Mutations in a nanobody directed at the hydrogenase maturation factor HypA

The target, HypA from Gammaproteobacteria: MHELSLCRALIDQLQQQAAVSGFSRVTQIWLEVGVLAAVVPEAMQFGFEAASHGTLAQGAQLHIIRLPAEAYCRACGVKTDIQQRYQPCPHCGEFQLEVVSGETLSVRELEVE

The starting nanobody: QVQLQESGGGLVQAGGSLRLSCAASGSISIFYRLGWYRQAPGKQRELVAHSYKDGSLKYADSVKGRFTISRDNAKNTVYLQMNSLKPEDTAVYYCNAALQVTENFFINYWGQGTQVTVSS

Predicted starting complex, target first:
Amino acid sequence: MHELSLCRALIDQLQQQAAVSGFSRVTQIWLEVGVLAAVVPEAMQFGFEAASHGTLAQGAQLHIIRLPAEAYCRACGVKTDIQQRYQPCPHCGEFQLEVVSGETLSVRELEVE
Amino acid sequence: QVQLQESGGGLVQAGGSLRLSCAASGSISIFYRLGWYRQAPGKQRELVAHSYKDGSLKYADSVKGRFTISRDNAKNTVYLQMNSLKPEDTAVYYCNAALQVTENFFINYWGQGTQVTVSS
Repeated sequence: MHELSLCRALIDQLQQQAAVSGFSRVTQIWLEVGVLAAVVPEAMQFGFEAASHGTLAQGAQLHIIRLPAEAYCRACGVKTDIQQRYQPCPHCGEFQLEVVSGETLSVRELEVE
Repeated sequence: QVQLQESGGGLVQAGGSLRLSCAASGSISIFYRLGWYRQAPGKQRELVAHSYKDGSLKYADSVKGRFTISRDNAKNTVYLQMNSLKPEDTAVYYCNAALQVTENFFINYWGQGTQVTVSS
């Protein structure tokens, strides 16, 4: 299960960060997720609750921030925001977009105790 | 292990003063921002004061002129001096420390809170 595996990786990252930054419990997480990251926010929330049980993140609130993706058009040279990987360039209409961002997720901010 | 522990809360009559302390278990000089927040029952947590690493200070309008935030880096302690207290200042007061880990990654540390009750 994709989202559950991502949640387990997130919690491992939090445990590693706790050793470096000196905290023992996470109460809130802001996660930035690109619109092209193939993540279903509701599945991520559900997977997080399951994966966090018995860890430093148990009971933590997960906030998912959707970030726009950007692409470069090879036909007209315009850099533009996109919502889908395979869409026409909004400026020139050609199917020549190359994605440059919006495919990943990252932790933006933690609240800890 | 960085932990924040507030103390100095209690019951005080209106017009009185209290000094809150927040003891950190590690160096406070690493934080770009230290602060105090408060939460009254049934209300959202609100900013009271910030102390920034560059020395600048910020206060909520409701406490300007009455409250003073300060720090003692040698004792790893943040203070909130509260003068001319009003019943509206009744709340749980929380210490906060904000660490910038990287350009785009932040960690906010919170204490457990100390109760301040101002009676008329």

The site comprises the target's C-terminal strand, Val107 to Glu113, together with helical Gln17 and Ser21, loop residues Gly22 and Phe23, and strand residues Ser24 and Trp30. The end of the nanobody's CDR3 runs along the C-terminal strand, and its N-terminus lies beside the loop. Numbering is sequential along each chain and follows no antibody scheme. Nothing here was tested in the laboratory, and all structures and outcomes are computed. Each design is made from, and compared with, the best one so far, called the template.

The Asn104Lys variant is predicted to bind HypA more tightly than the starting template. This CDR3 position only grazes the target's Val107 and Arg108, whichever residue it holds, so the contacts do not explain the gain. Lys104 is carried forward.

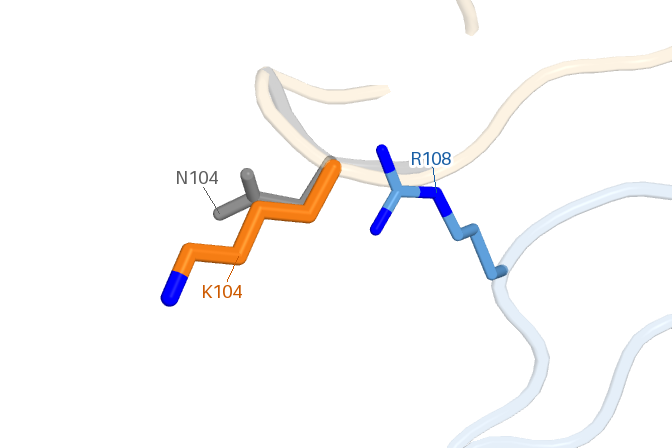
Asn104Lys beside the target's Arg108, with the old side chain in gray, the new one in orange and the target in blue. Only one of the repeated predictions is pictured each time, with dashes for its possible hydrogen bonds; the text counts only contacts that most of the models share.

Carrying Phe106Tyr, the modelled complex appears about as stable as the template. Both residues hydrogen-bond through their backbone to that of the target's Arg108 and Leu110. The tyrosine also rests against the target's Glu109, without evident benefit, and Phe106 stays.

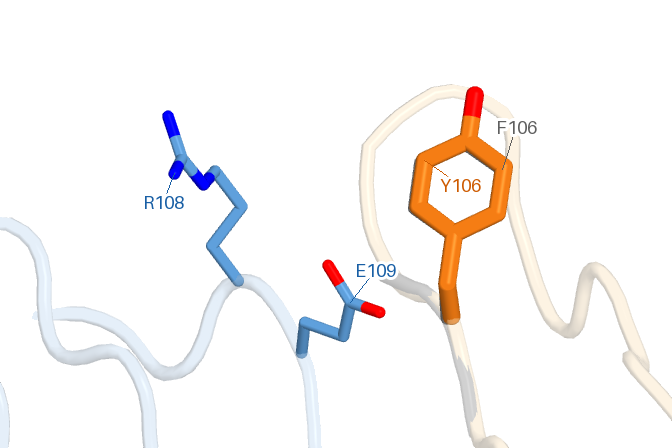
Phe106Tyr with the target's Arg108 and Glu109.

Swapped into the template, Phe106Asn leaves predicted binding essentially unaltered. The same backbone bonds survive the loss of the ring. Since aromatic and small polar residues serve equally, this position seems to contribute mainly its backbone. The template is unchanged.

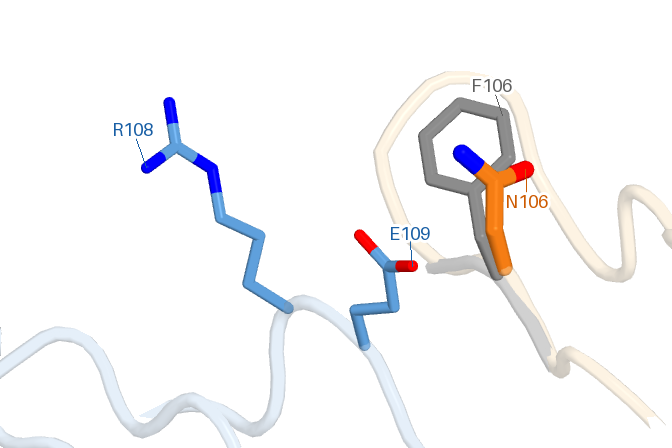
Phe106Asn with the target's Arg108 and Glu109.

Ile107Met severely impairs predicted binding. The binder's Ile107 nestles among the target's Gln17, Phe23, Leu110 and Val112, whereas the methionine variant cannot be placed reliably. Methionine is also hydrophobic, but longer and unbranched, which suggests that shape matters in this pocket. Ile107 is retained.

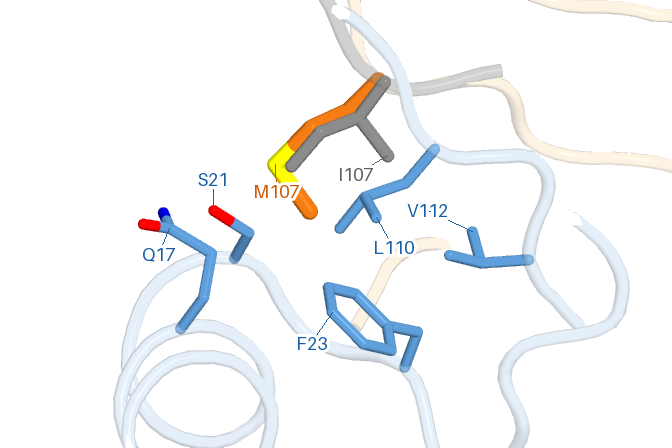
Ile107Met, laid onto the template's pose, with the target's Gln17, Ser21, Phe23, Leu110 and Val112.

The Asn108Leu variant is expected to bind far less tightly than the template. The binder's Asn108 hydrogen-bonds to the target's Glu109, lies against Glu111 and pairs with the backbone of Leu110 and Val112. With leucine, no dependable binding mode emerges, plausibly because a nonpolar side chain offers nothing to the flanking carboxylates. The mutation is dropped.

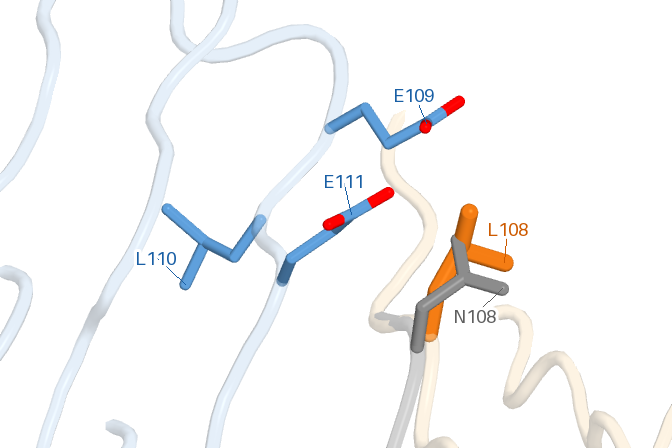
Asn108Leu with the target's Glu109, Leu110 and Glu111.

With Asn108Arg, the computed complex appears more stable than the template. Arginine preserves the backbone pairing and replaces the side-chain hydrogen bond with salt bridges to the target's Glu109 and Glu111, packing against both. The binder's Gln1 also gains contact with the target's Gly22. A long, positive side chain probably suits this acidic face of the strand, and Arg108 joins the template.

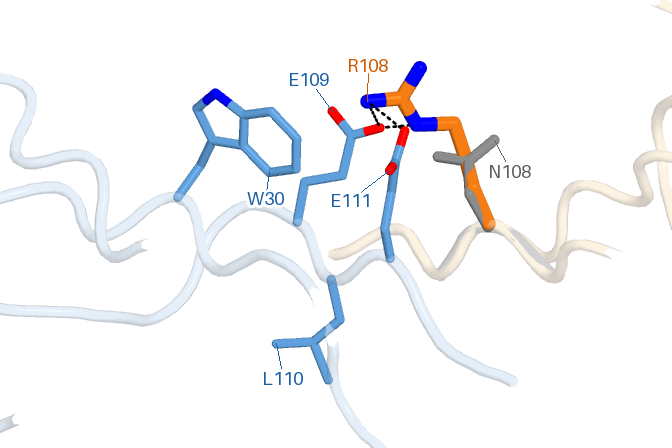
Asn108Arg with the target's Trp30, Glu109, Leu110 and Glu111.

Introduced together, Ser29Leu/Tyr109Trp boost predicted binding. Position 29, in CDR1, has no lasting target contact before or after. At position 109, tryptophan gives up the tyrosine's hydrogen bond to the backbone of the target's Ser21, packs on that residue instead, and still covers Phe23 and Val112. The binder's Gln1 loses contact with the target's Gly22, as does its Phe105 with the target's Arg108 and Glu109. The larger ring may fit this patch better, but neither mutation is tested alone, so the credit cannot be assigned. Both are kept.

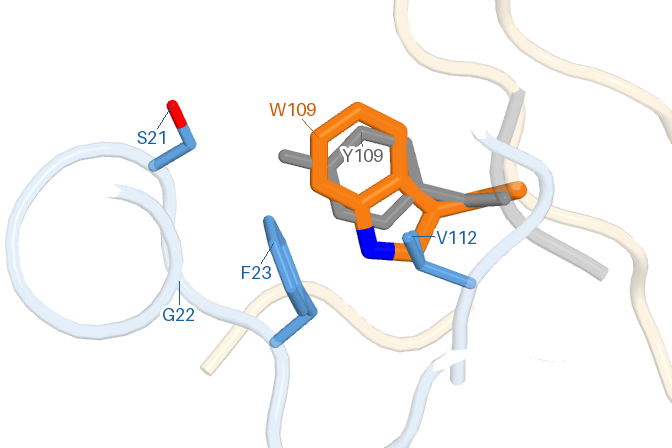
Tyr109Trp with the target's Ser21, Gly22, Phe23 and Val112.

Ile107Pro sharply weakens predicted binding. The isoleucine's packing on the target's Gln17, Phe23, Leu110 and Val112 gives way to an uncertain placement of the nanobody. Proline probably reaches less far into the pocket and may distort the backbone between the strand-pairing residues on either side. It is not adopted.

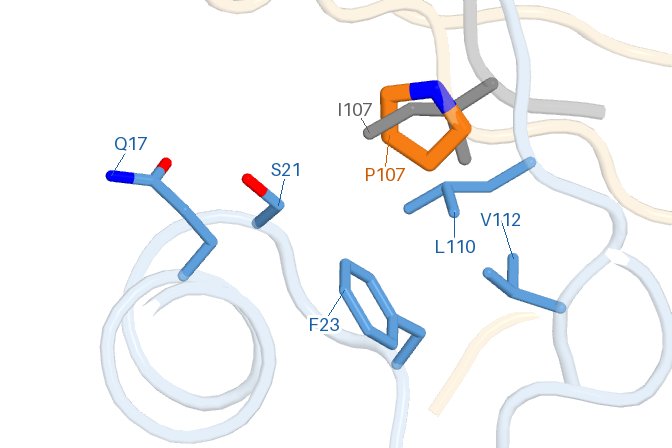
Ile107Pro with the target's Gln17, Ser21, Phe23, Leu110 and Val112.

The complex with the Ile107Asn variant is predicted to hold together far less tightly than the template. Again, no reliable arrangement is found. Asparagine is not much smaller than isoleucine, but its polar amide is likely a poor partner for the target's Phe23, Leu110 and Val112. Isoleucine remains.

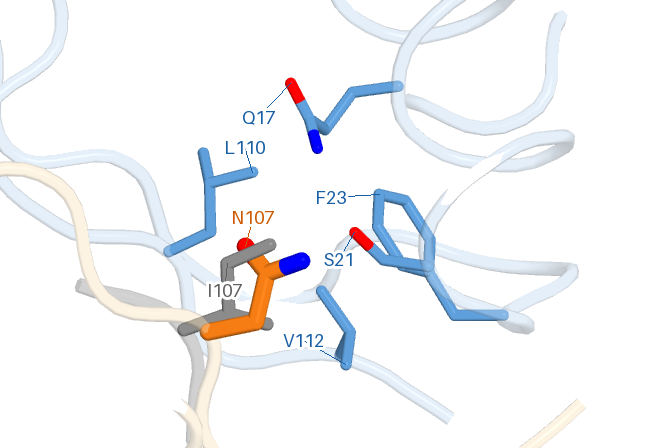
Ile107Asn, laid onto the template's pose, with the target's Gln17, Ser21, Phe23, Leu110 and Val112.

Carrying Phe105Ile, the modelled complex appears much less stable than the template. The CDR3 phenylalanine spans the target's Gln17, Val107 and Leu110, while isoleucine reaches only Val107. A broad ring seems necessary to bridge helix and strand, and Phe105 is kept.

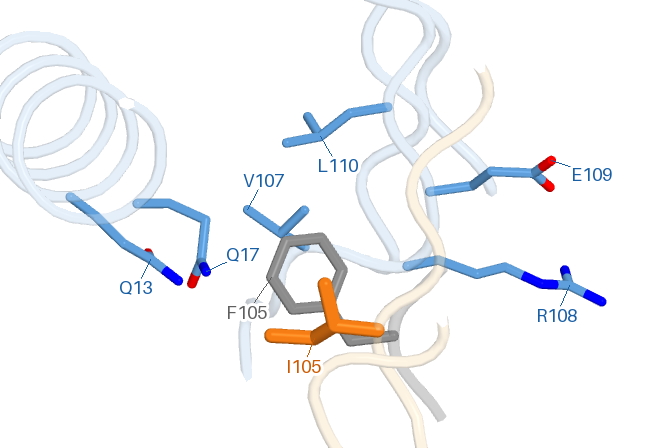
Phe105Ile with the target's Gln13, Gln17, Val107, Arg108, Glu109 and Leu110.

Placed in the template, Leu99Trp greatly impairs predicted binding. Either CDR3 residue merely brushes the target's Ser21. Elsewhere, the binder's Gln1, Phe105 and Phe106 pick up contacts with the target's Gly22, Arg108 and Glu109, respectively, but its Ile107 loses the target's Phe23. The bulky indole may shift the loop and unseat that isoleucine. Leu99 stays.

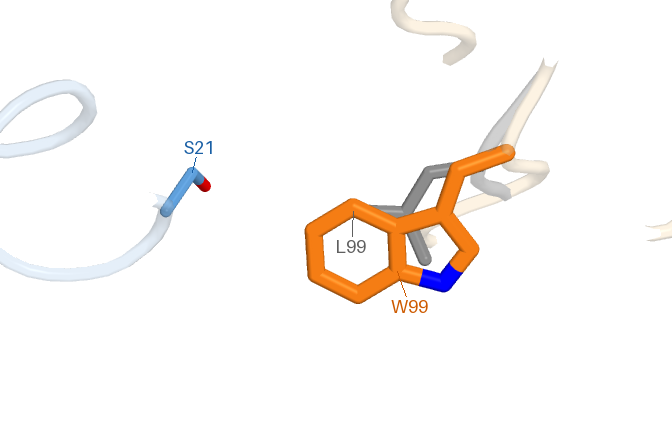
Leu99Trp with the target's Ser21.

Val101Leu lowers predicted binding substantially. The CDR3 valine scarcely reaches the target's Gln17, whereas leucine packs against it. The binder's Phe106 gains contact with the target's Glu109, but its Ile107 loses Gln17. The added contact thus seems to come at the expense of a more valuable one, and the mutation is discarded.

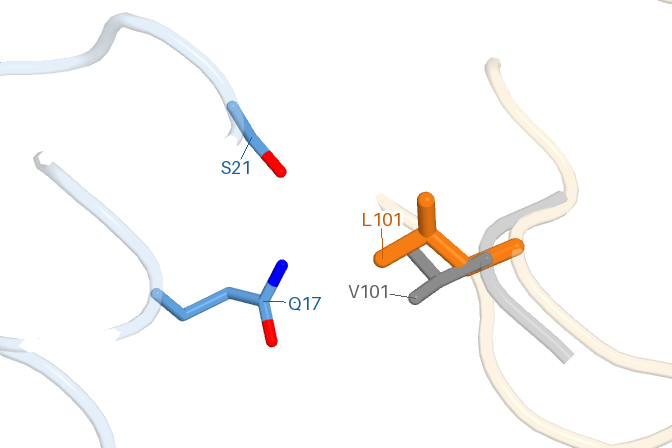
Val101Leu with the target's Gln17 and Ser21.

The Ile107His variant is predicted to bind much less tightly than the template. Histidine still meets the target's Gln17, Phe23 and Leu110 and adds a hydrogen bond to Ser21, but loses Val112. The binder's Phe106 and Arg108 gain packing on the target's Glu109 and Trp30, respectively, while the arginine's salt bridge to Glu111 breaks. A flat, polar ring apparently cannot replace the isoleucine's fit, so the template stands.

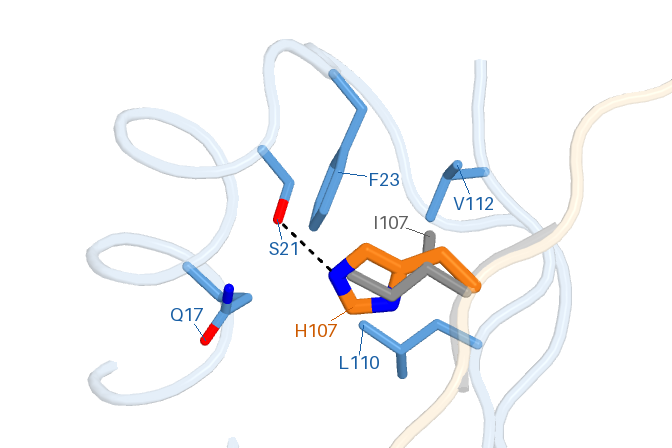
Ile107His with the target's Gln17, Ser21, Phe23, Leu110 and Val112.

With Ile107Gln/Arg108Val, the computed complex appears far less stable than the template. The nanobody has no well-defined position on the target. The pair puts an amide where isoleucine filled the pocket and removes the charge that engaged the target's Glu109 and Glu111. Either could be responsible, and neither is kept.

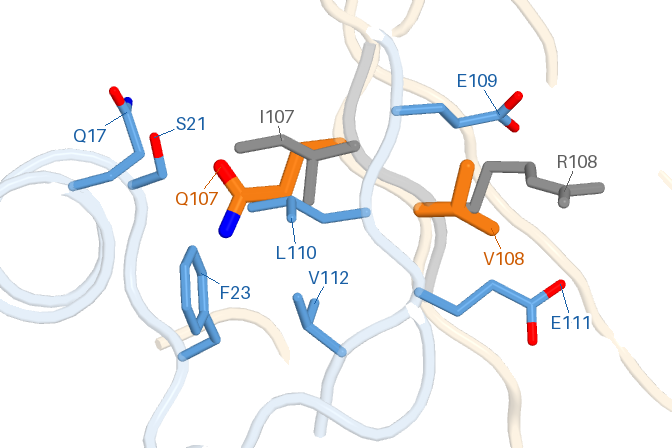
Ile107Gln/Arg108Val, laid onto the template's pose, with the target's Gln17, Ser21, Phe23, Glu109, Leu110, Glu111 and Val112.

Swapped into the template, Ile107Gln/Arg108Tyr strongly impairs predicted binding. The placement is again unreliable. Tyrosine can donate a hydrogen bond but cannot form the arginine's salt bridges. Because Gln107 accompanies both this residue and the preceding valine, neither can be judged separately. The pair is set aside.

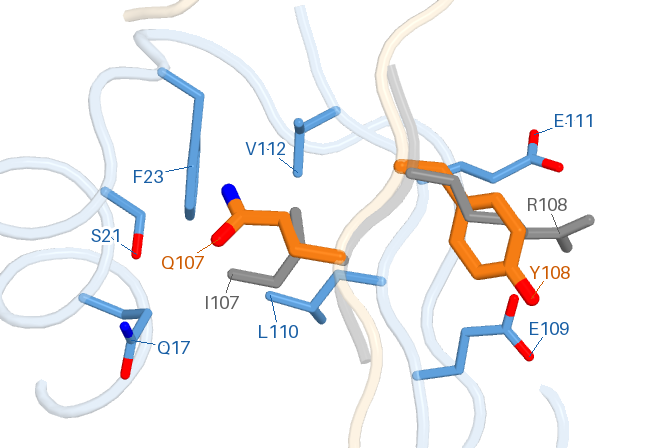
Ile107Gln/Arg108Tyr, laid onto the template's pose, with the target's Gln17, Ser21, Phe23, Glu109, Leu110, Glu111 and Val112.

Ala98Met improves predicted binding. Alanine, near the start of CDR3, makes no steady contact, and methionine only just reaches the target's Glu109. The binder's Arg108, however, now also packs on the target's Trp30. The benefit may be indirect, with methionine helping to position the arginine. Met98 enters the template.

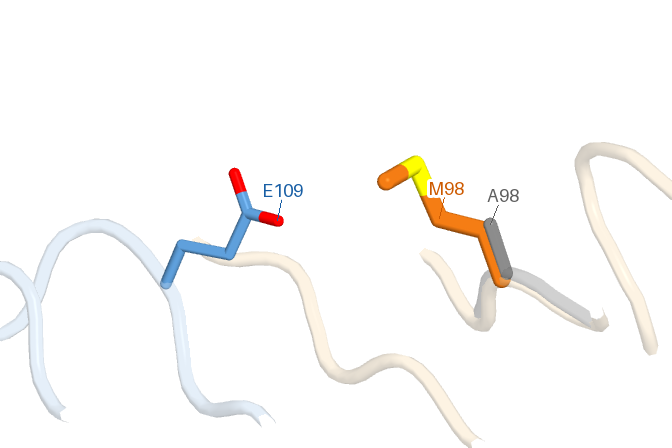
Ala98Met with the target's Glu109.

The Phe105Ile variant, now made with Met98 present, is expected to bind less tightly than the template. Isoleucine again keeps the target's Val107 and loses Gln17 and Leu110. This time the binder's Val101 packs on Gln17, which may explain the milder penalty. Phenylalanine is retained.

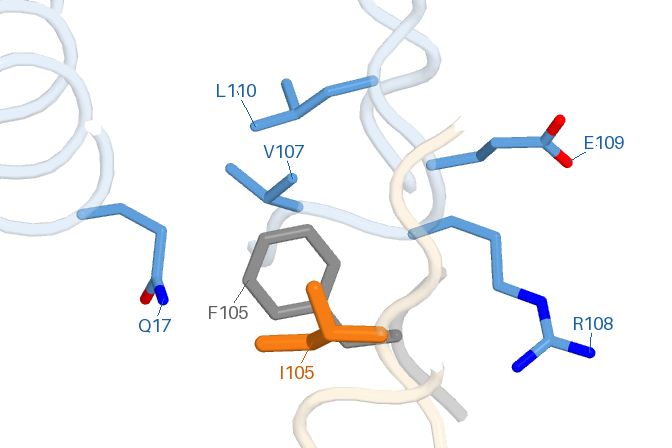
Phe105Ile with the target's Gln17, Val107, Arg108, Glu109 and Leu110.

Carrying Arg108Asn, a return to the starting residue, the modelled complex appears less stable than the template. The salt bridges and Trp30 contact disappear, and the nanobody adopts a different pose. Instead of pairing with the target's Leu110 and Val112, the asparagine hydrogen-bonds to its Ser106 and the backbone of its Val107, and packs on its Arg108. Asparagine supported the original pose in the starting design, so the arginine may help fix the strand alignment only in this later background. It stays.

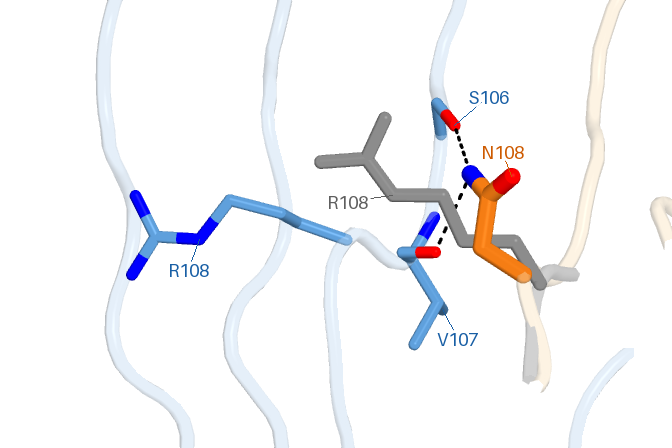
Arg108Asn, with the old binder laid onto the new pose, beside the target's Ser106, Val107 and Arg108.

The best design overall is Ser29Leu/Ala98Met/Asn104Lys/Asn108Arg/Tyr109Trp. It is predicted to bind far better than the start, and its interface is modelled with confidence.

Its sequence: QVQLQESGGGLVQAGGSLRLSCAASGSILIFYRLGWYRQAPGKQRELVAHSYKDGSLKYADSVKGRFTISRDNAKNTVYLQMNSLKPEDTAVYYCNAMLQVTEKFFIRWWGQGTQVTVSS

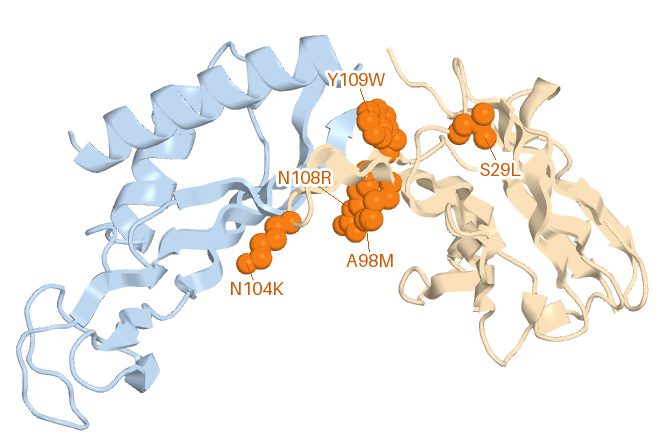
The whole final complex, with the target in pale blue, the binder in pale orange and the side chains that differ from the start as orange spheres.

The predictions favor a binder that pairs its backbone, through positions 106 and 108, with the target's Arg108, Leu110 and Val112. The side chain at binder position 106 can vary, but its neighbors are demanding. Position 105 favors a broad aromatic ring across the target's Gln17, Val107 and Leu110. Position 107 favors isoleucine, compact, branched and nonpolar, in the pocket lined by the target's Gln17, Phe23, Leu110 and Val112. Position 108 favors arginine, bridging the target's Glu109 and Glu111 and lying on Trp30.

An aromatic residue at binder position 109 covers the target's Phe23 and Val112, with tryptophan favored in combination with Leu29. The binder's Trp110 engages the target's Glu111, and its Gln1 and Val2 hold the region around the target's Gly22 and Phe23. Met98 and Lys104 are favored despite little direct contact. The predictions argue against replacing the binder's Ile107, exchanging its Phe105 ring for isoleucine, or removing the positive charge at its position 108. They also disfavor added bulk at positions 99 and 101, where the larger residues tried each cost Ile107 part of its packing.